# A nanobody against a YCII-related protein, mutant by mutant

The target is a YCII-related domain-containing protein from Cyanophyceae.

Target sequence: MPWFVKIEEGKVDKPTFDQYVPAHKAYIQDLIAKGHKARTGYWAEQRGGMLLFEAASKEEAEAIVADDPLVKHGCVNYQLYEWRIVME

Starting nanobody, numbered sequentially along the chain: DVQLVESGGGLVQPGGSLRLSCVASGFTFSRYEMGWVRQAPGKGLEWVSEIFMSGYTYYADSVKGRFAISRDNAKNTLYLQMNRLKPEDTAVYYCARGEGYDPEKDYAGQGTQVTVSS

Every structure and every verdict on binding here comes from prediction, not measurement.

## CDR2 and the target loop

Q: In the binder's CDR2, Met53 rests against target Ala44 and shares a backbone hydrogen bond with it, while Tyr56 lies against target Gln46. What does M53V/Y56R do?

A: It is predicted to strengthen binding, and this mutant becomes the incumbent, the design on which further mutations are made. Val53 keeps the backbone bond and also touches target Glu45, while Arg56 adds a hydrogen bond to Gln46. Arginine's donor groups plausibly suit that amide, though this comparison cannot separate the two mutations.

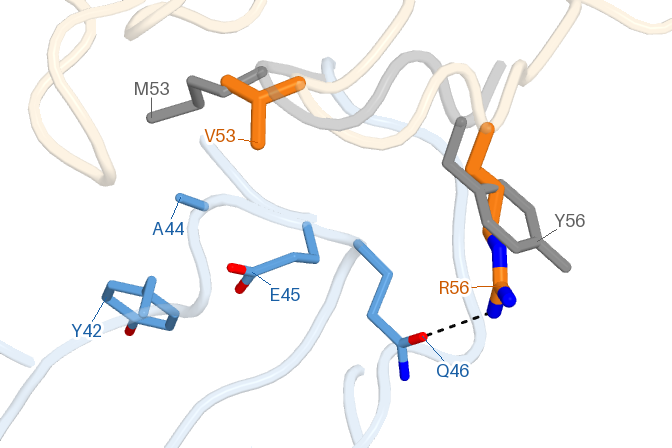
M53V/Y56R, with old side chains in gray, new ones in orange, and target Tyr42, Ala44, Glu45 and Gln46 in blue. Each close-up shows one of several predicted models, with close polar atoms joined by dashes; the text follows the consensus of the predictions, so the two can differ.

Q: Binder Phe52 lies along the target loop from Ala44 to Arg47. How does F52T fare?

A: The mutant is expected to be a far weaker binder and is dropped. It cannot be placed reliably on the target. A small polar side chain probably cannot replace the ring's broad packing surface.

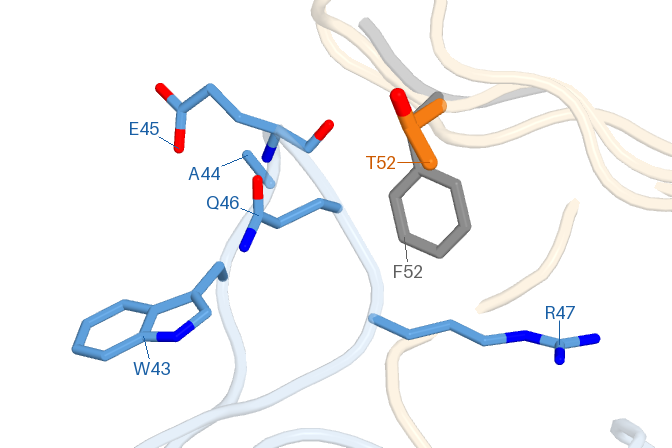
F52T laid onto the incumbent's pose, beside target Trp43 through Arg47.

Q: Binder Ser54 touches target Glu45 and hydrogen-bonds to its backbone. What follows from S54N?

A: The mutation is predicted to be harmless, and the incumbent stays. Asn54 makes the same contacts, suggesting that either small polar residue serves. Binder Tyr58 loses its hydrogen bond to the backbone of target Arg47 without evident cost.

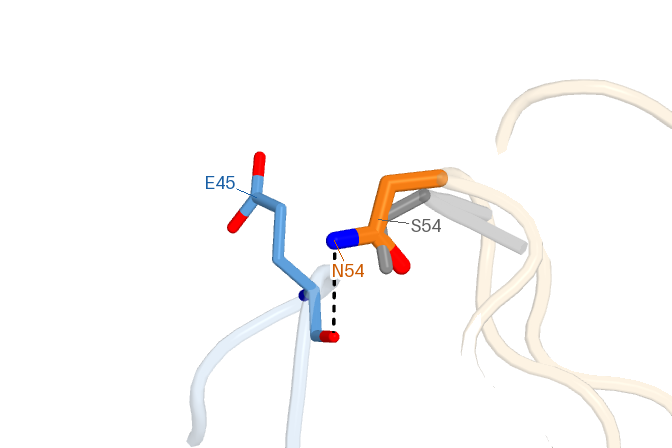
S54N beside target Glu45.

Q: Binder Val53 touches target Ala44 and Glu45, pairing backbones with the former. What about V53Y?

A: Binding is predicted to weaken, so valine remains. Tyr53 touches both residues and hydrogen-bonds to Glu45, but the backbone bond to Ala44 disappears. Accommodating the rigid ring may pull the main chains out of alignment.

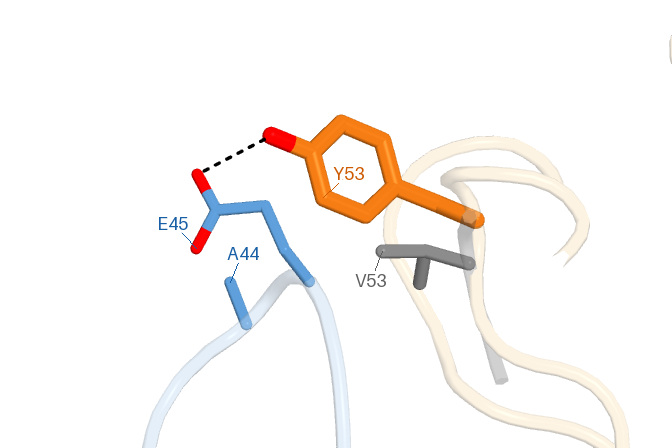
V53Y beside target Ala44 and Glu45.

## The target's helical face and neighbouring loop

Q: Binder Tyr101 sits against Phe17 and Val21 on the target's helical face. What is the effect of Y101L?

A: Predicted binding is about the same, and tyrosine is retained. Leu101 reaches the same nonpolar pair, so hydrophobic bulk seems sufficient in this design.

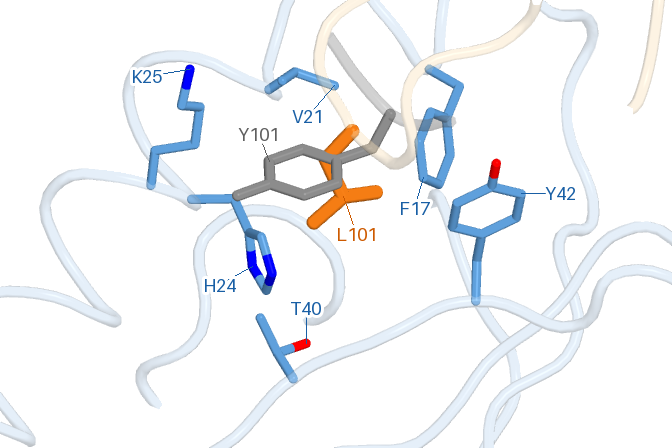
Y101L among target Phe17, Val21, His24, Lys25 and Tyr42.

Q: Back at binder Phe52, which spans target Ala44 to Arg47, what happens with F52P?

A: Proline is predicted to be very harmful and is rejected. No dependable binding arrangement emerges. Its compact ring offers little of phenylalanine's reach and may also distort the CDR2 backbone.

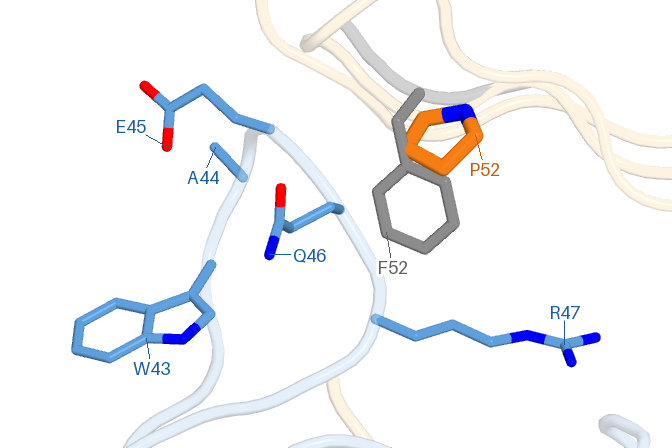
F52P superimposed on the incumbent's pose, with target Trp43 through Arg47.

Q: Binder Arg56 lies against target Gln46 and hydrogen-bonds to it. Where does the reversion R56Y lead?

A: To an expected weaker binder, whose position on the target is uncertain. Arg56 stays. Because only this position changes, the comparison supports arginine's part in the earlier double mutant, perhaps through its bond to Gln46.

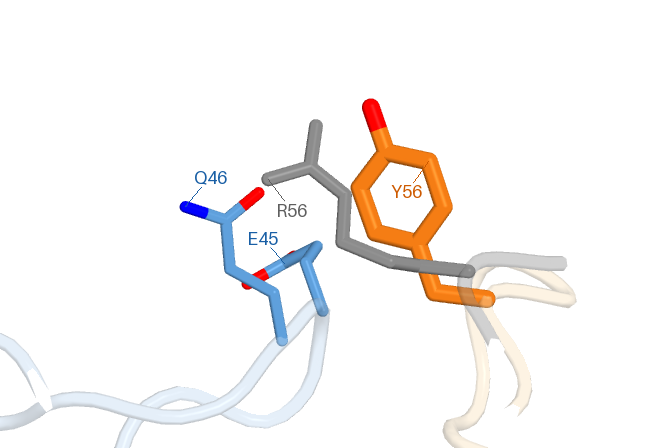
R56Y beside target Glu45 and Gln46.

## The target's lysines

Q: Binder Asp106 forms a salt bridge with target Lys14. How does D106S compare?

A: It is predicted to be neutral and is not adopted. Ser106 makes no lasting contact, and binder Pro103 parts from target Asp18. The bridge may contribute little, as is common when water competes for surface charges.

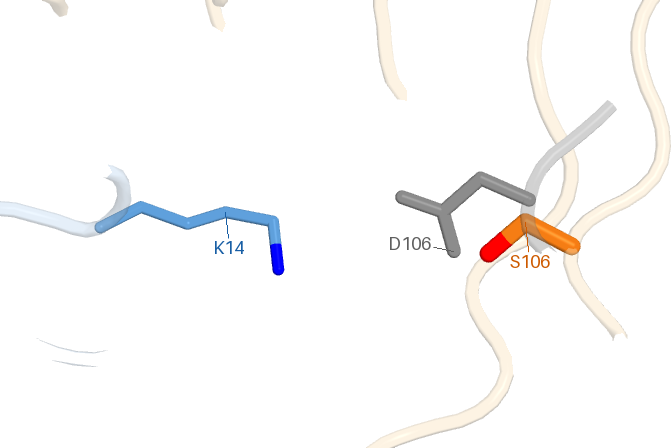
D106S beside target Lys14.

Q: Binder Asp102 has its own salt bridge, to target Lys25. What does D102S do?

A: Expected binding hardly moves, and the incumbent holds. Ser102 only grazes the lysine, but binder Glu104 now pairs with it. The neighbouring acid may be compensating.

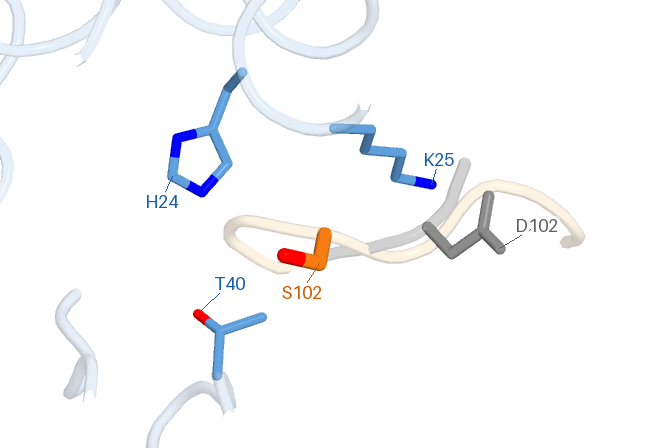
D102S near target His24, Lys25 and Thr40, with the old binder laid onto the new pose.

## Around target Arg47 and Phe17

Q: The ring of binder Phe52 covers the target's Ala44 to Arg47 loop. What comes of F52I?

A: It is predicted to weaken binding greatly, leaving no trustworthy pose, so Phe52 is kept. Hydrophobicity alone appears insufficient: a branched aliphatic group probably cannot follow the loop as a flat ring does.

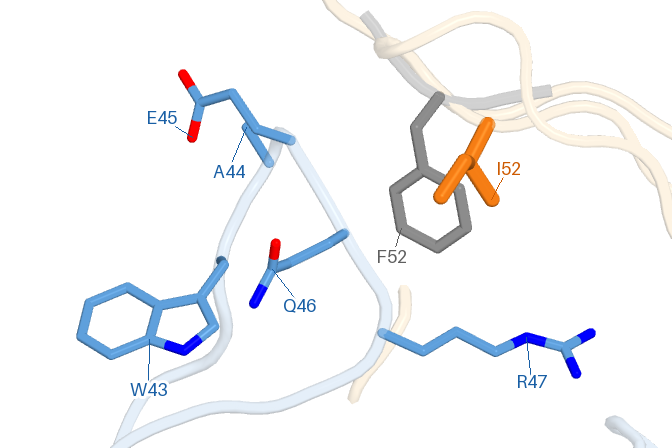
F52I beside target Trp43 through Arg47.

Q: Binder Glu50 forms a salt bridge with target Arg47, while binder Tyr58 leans on that arginine and hydrogen-bonds to its backbone. How does E50L/Y58D fare?

A: This mutant is expected to be a much weaker binder and is discarded. Its placement is too uncertain for contacts to be read. Removing both a countercharge and an aromatic neighbour likely leaves Arg47 poorly held, but neither mutation can be blamed alone.

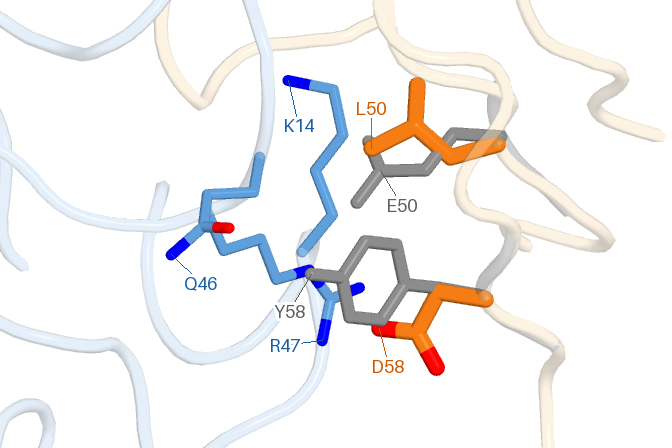
E50L/Y58D laid onto the incumbent's pose, near target Lys14, Gln46 and Arg47.

Q: Binder Phe52 meets target Ala44 through Arg47, and binder Tyr101 meets target Phe17 and Val21. What about F52L/Y101W?

A: The pair is predicted to be harmful and is set aside. Trp101 extends its reach to target His24, Lys25 and Tyr42, but Leu52 touches only Gln46, and binder Val53, Arg56 and Tyr58 all lose interactions with the loop. Wider contact on one side apparently fails to offset a loosened CDR2.

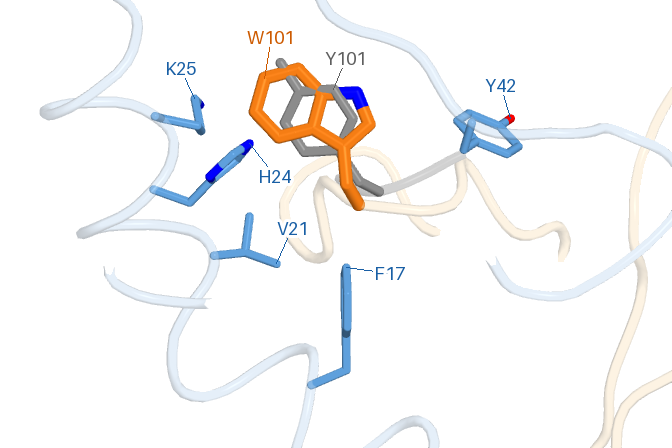
The Y101W mutation among target Phe17, Val21, His24, Lys25 and Tyr42.

Q: Binder Gly100 has no consistent contact with the target. What is the effect of G100Y?

A: The mutant is expected to be a stronger binder and becomes the incumbent. Tyr100 nestles against target Phe17, Tyr42, Arg47 and Gly48, probably filling space that glycine leaves empty. The gain comes even though binder Val53 leaves target Glu45, binder Tyr58 loses its hydrogen bond, and binder Asp106 approaches the similarly charged target Asp18.

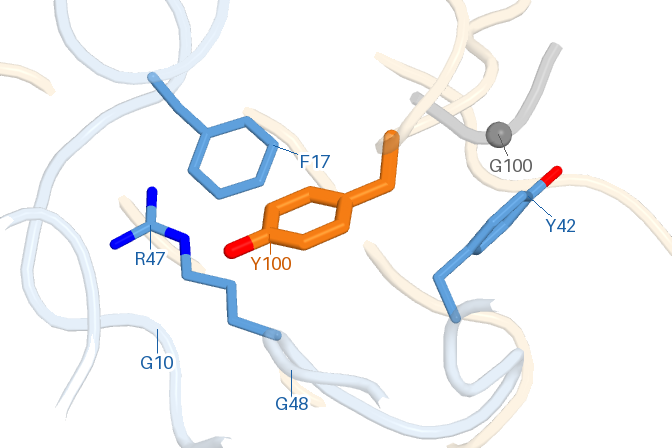
G100Y among target Gly10, Phe17, Tyr42, Arg47 and Gly48.

Q: Binder Tyr58 still rests on target Arg47, and binder Glu99 just brushes target Lys14 and Tyr42. What does Y58R/E99V bring?

A: Binding is predicted to weaken sharply, with no reliable pose, and the incumbent stands. Arg58 could repel target Arg47, and Val99 removes a negative charge near Lys14. Either or both might be responsible.

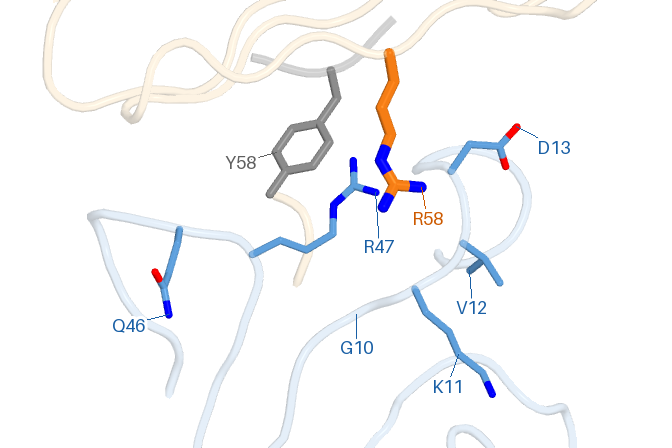
The Y58R mutation near target Gly10 through Asp13, Gln46 and Arg47.

## Along target Tyr42 to Gly48

Q: Binder Val53 now touches only target Ala44, with their backbone bond intact. How does V53M compare?

A: Restoring methionine is predicted to be helpful, and this mutant takes over as incumbent. Met53 makes the same contacts, while binder Tyr58 regains its bond to the backbone of target Arg47. That bond has seemed dispensable before, so the contacts do not fully explain the gain.

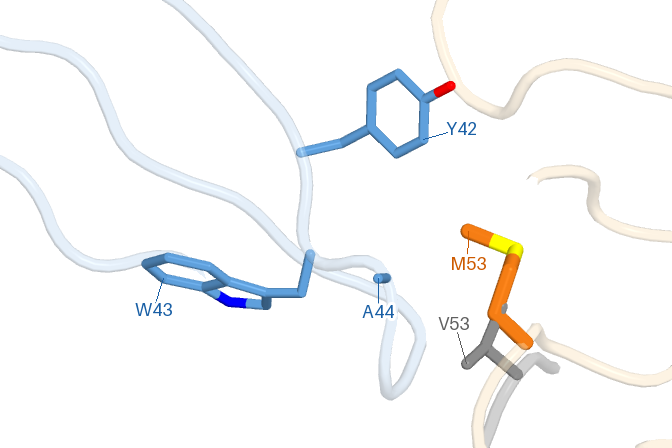
V53M beside target Tyr42, Trp43 and Ala44.

Q: Binder Ser54 bonds to the backbone of target Glu45, and binder Tyr100 contacts target Phe17, Tyr42, Arg47 and Gly48. What happens with S54N/Y100G?

A: A far weaker binder is expected, and neither mutation is kept. Asn54 preserves serine's contacts, but Gly100 scarcely reaches Tyr42, and binder Met53 and Tyr58 lose their hydrogen bonds to the target backbone. Given the earlier single mutants at these positions, the missing ring is the likelier cause.

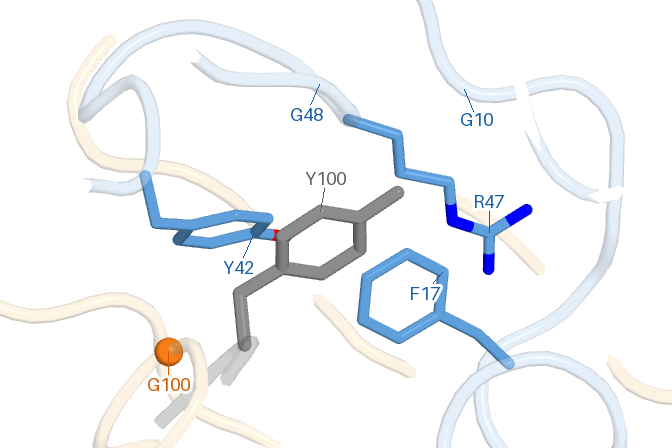
The Y100G mutation among target Gly10, Phe17, Tyr42, Arg47 and Gly48.

Q: Binder Glu99 skims target Lys14 and Tyr42. Binder Tyr101 now hydrogen-bonds to target Glu8 and lies against Phe17, Gly41, Tyr42 and Leu70. What does E99I/Y101W do?

A: It is predicted to be very harmful, leaving the incumbent in place. Ile99 settles against target Tyr42, and Trp101 touches Phe17, His24 and Tyr42 without bonding to Glu8. Binder Trp47 loses target Lys14, and binder Met53 loses its backbone bond. The whole nanobody may shift, though the two mutations' shares are unknown.

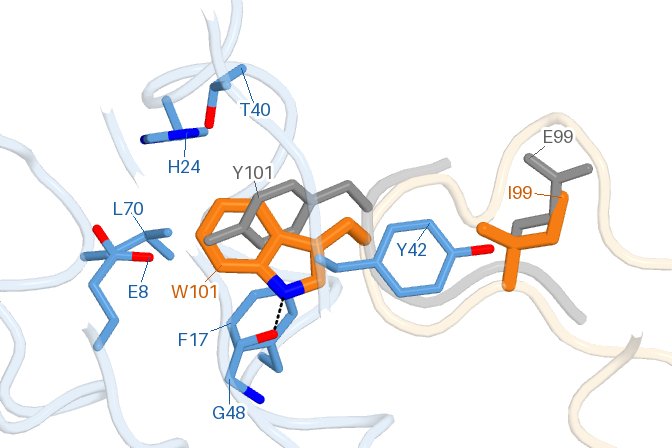
E99I/Y101W near target Glu8, Phe17, His24, Tyr42 and Leu70.

Q: In this incumbent, binder Phe52 lies across target Glu45, Gln46 and Arg47. How does F52L fare by itself?

A: It is predicted to weaken binding severely, and phenylalanine stays. Leu52 retains only Gln46, while binder Met53 and Tyr58 lose their bonds to the target backbone. The ring seems to position its neighbours as well as covering the loop.

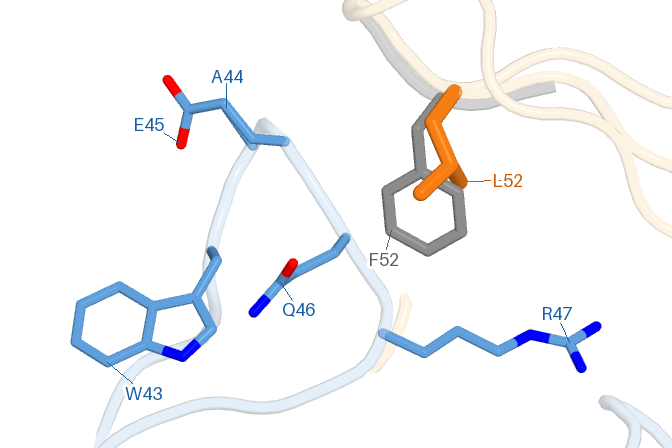
F52L beside target Trp43 through Arg47.

## The whole interface

The best design overall differs from the start by Y56R/G100Y, with position 53 back at methionine. It is expected to be a far stronger binder than the start, and its modelled interface is moderately confident.

Final nanobody: DVQLVESGGGLVQPGGSLRLSCVASGFTFSRYEMGWVRQAPGKGLEWVSEIFMSGRTYYADSVKGRFAISRDNAKNTLYLQMNRLKPEDTAVYYCARGEYYDPEKDYAGQGTQVTVSS

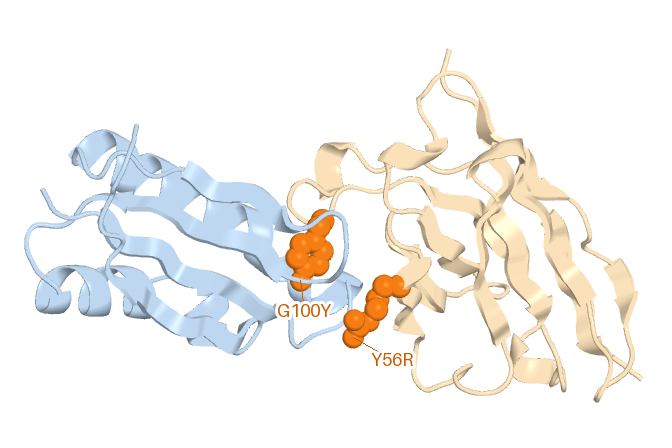
The final complex, with the target pale blue, the binder pale orange, and the Y56R/G100Y side chains as orange spheres.

The predictions favor a binder that grips the target's Ala44 to Arg47 loop while filling the space beside target Phe17 and Tyr42. Aromatic rings at binder positions 52 and 100 have the clearest support, phenylalanine at the former and tyrosine at the latter. Around them, the preferred binder residues are a flexible Met53, a small polar residue at 54, and Arg56 to hydrogen-bond with target Gln46. Keeping binder Glu50 and Tyr58 around target Arg47 also looks favorable, as does keeping binder Glu99, although that evidence comes only from double mutants.

Before Tyr100 is added, the binder tolerates leucine at 101 and the loss of either Asp102 or Asp106, with no predicted gain. The predictions disfavor threonine, proline or branched aliphatic residues at 52, tyrosine at 53 or 56, and glycine at 100. Tryptophan at 101 appears only in double mutants predicted to be weaker, so its own effect is unresolved. Extra side-chain contact generally seems a poor trade when it costs the backbone pairing between binder position 53 and target Ala44.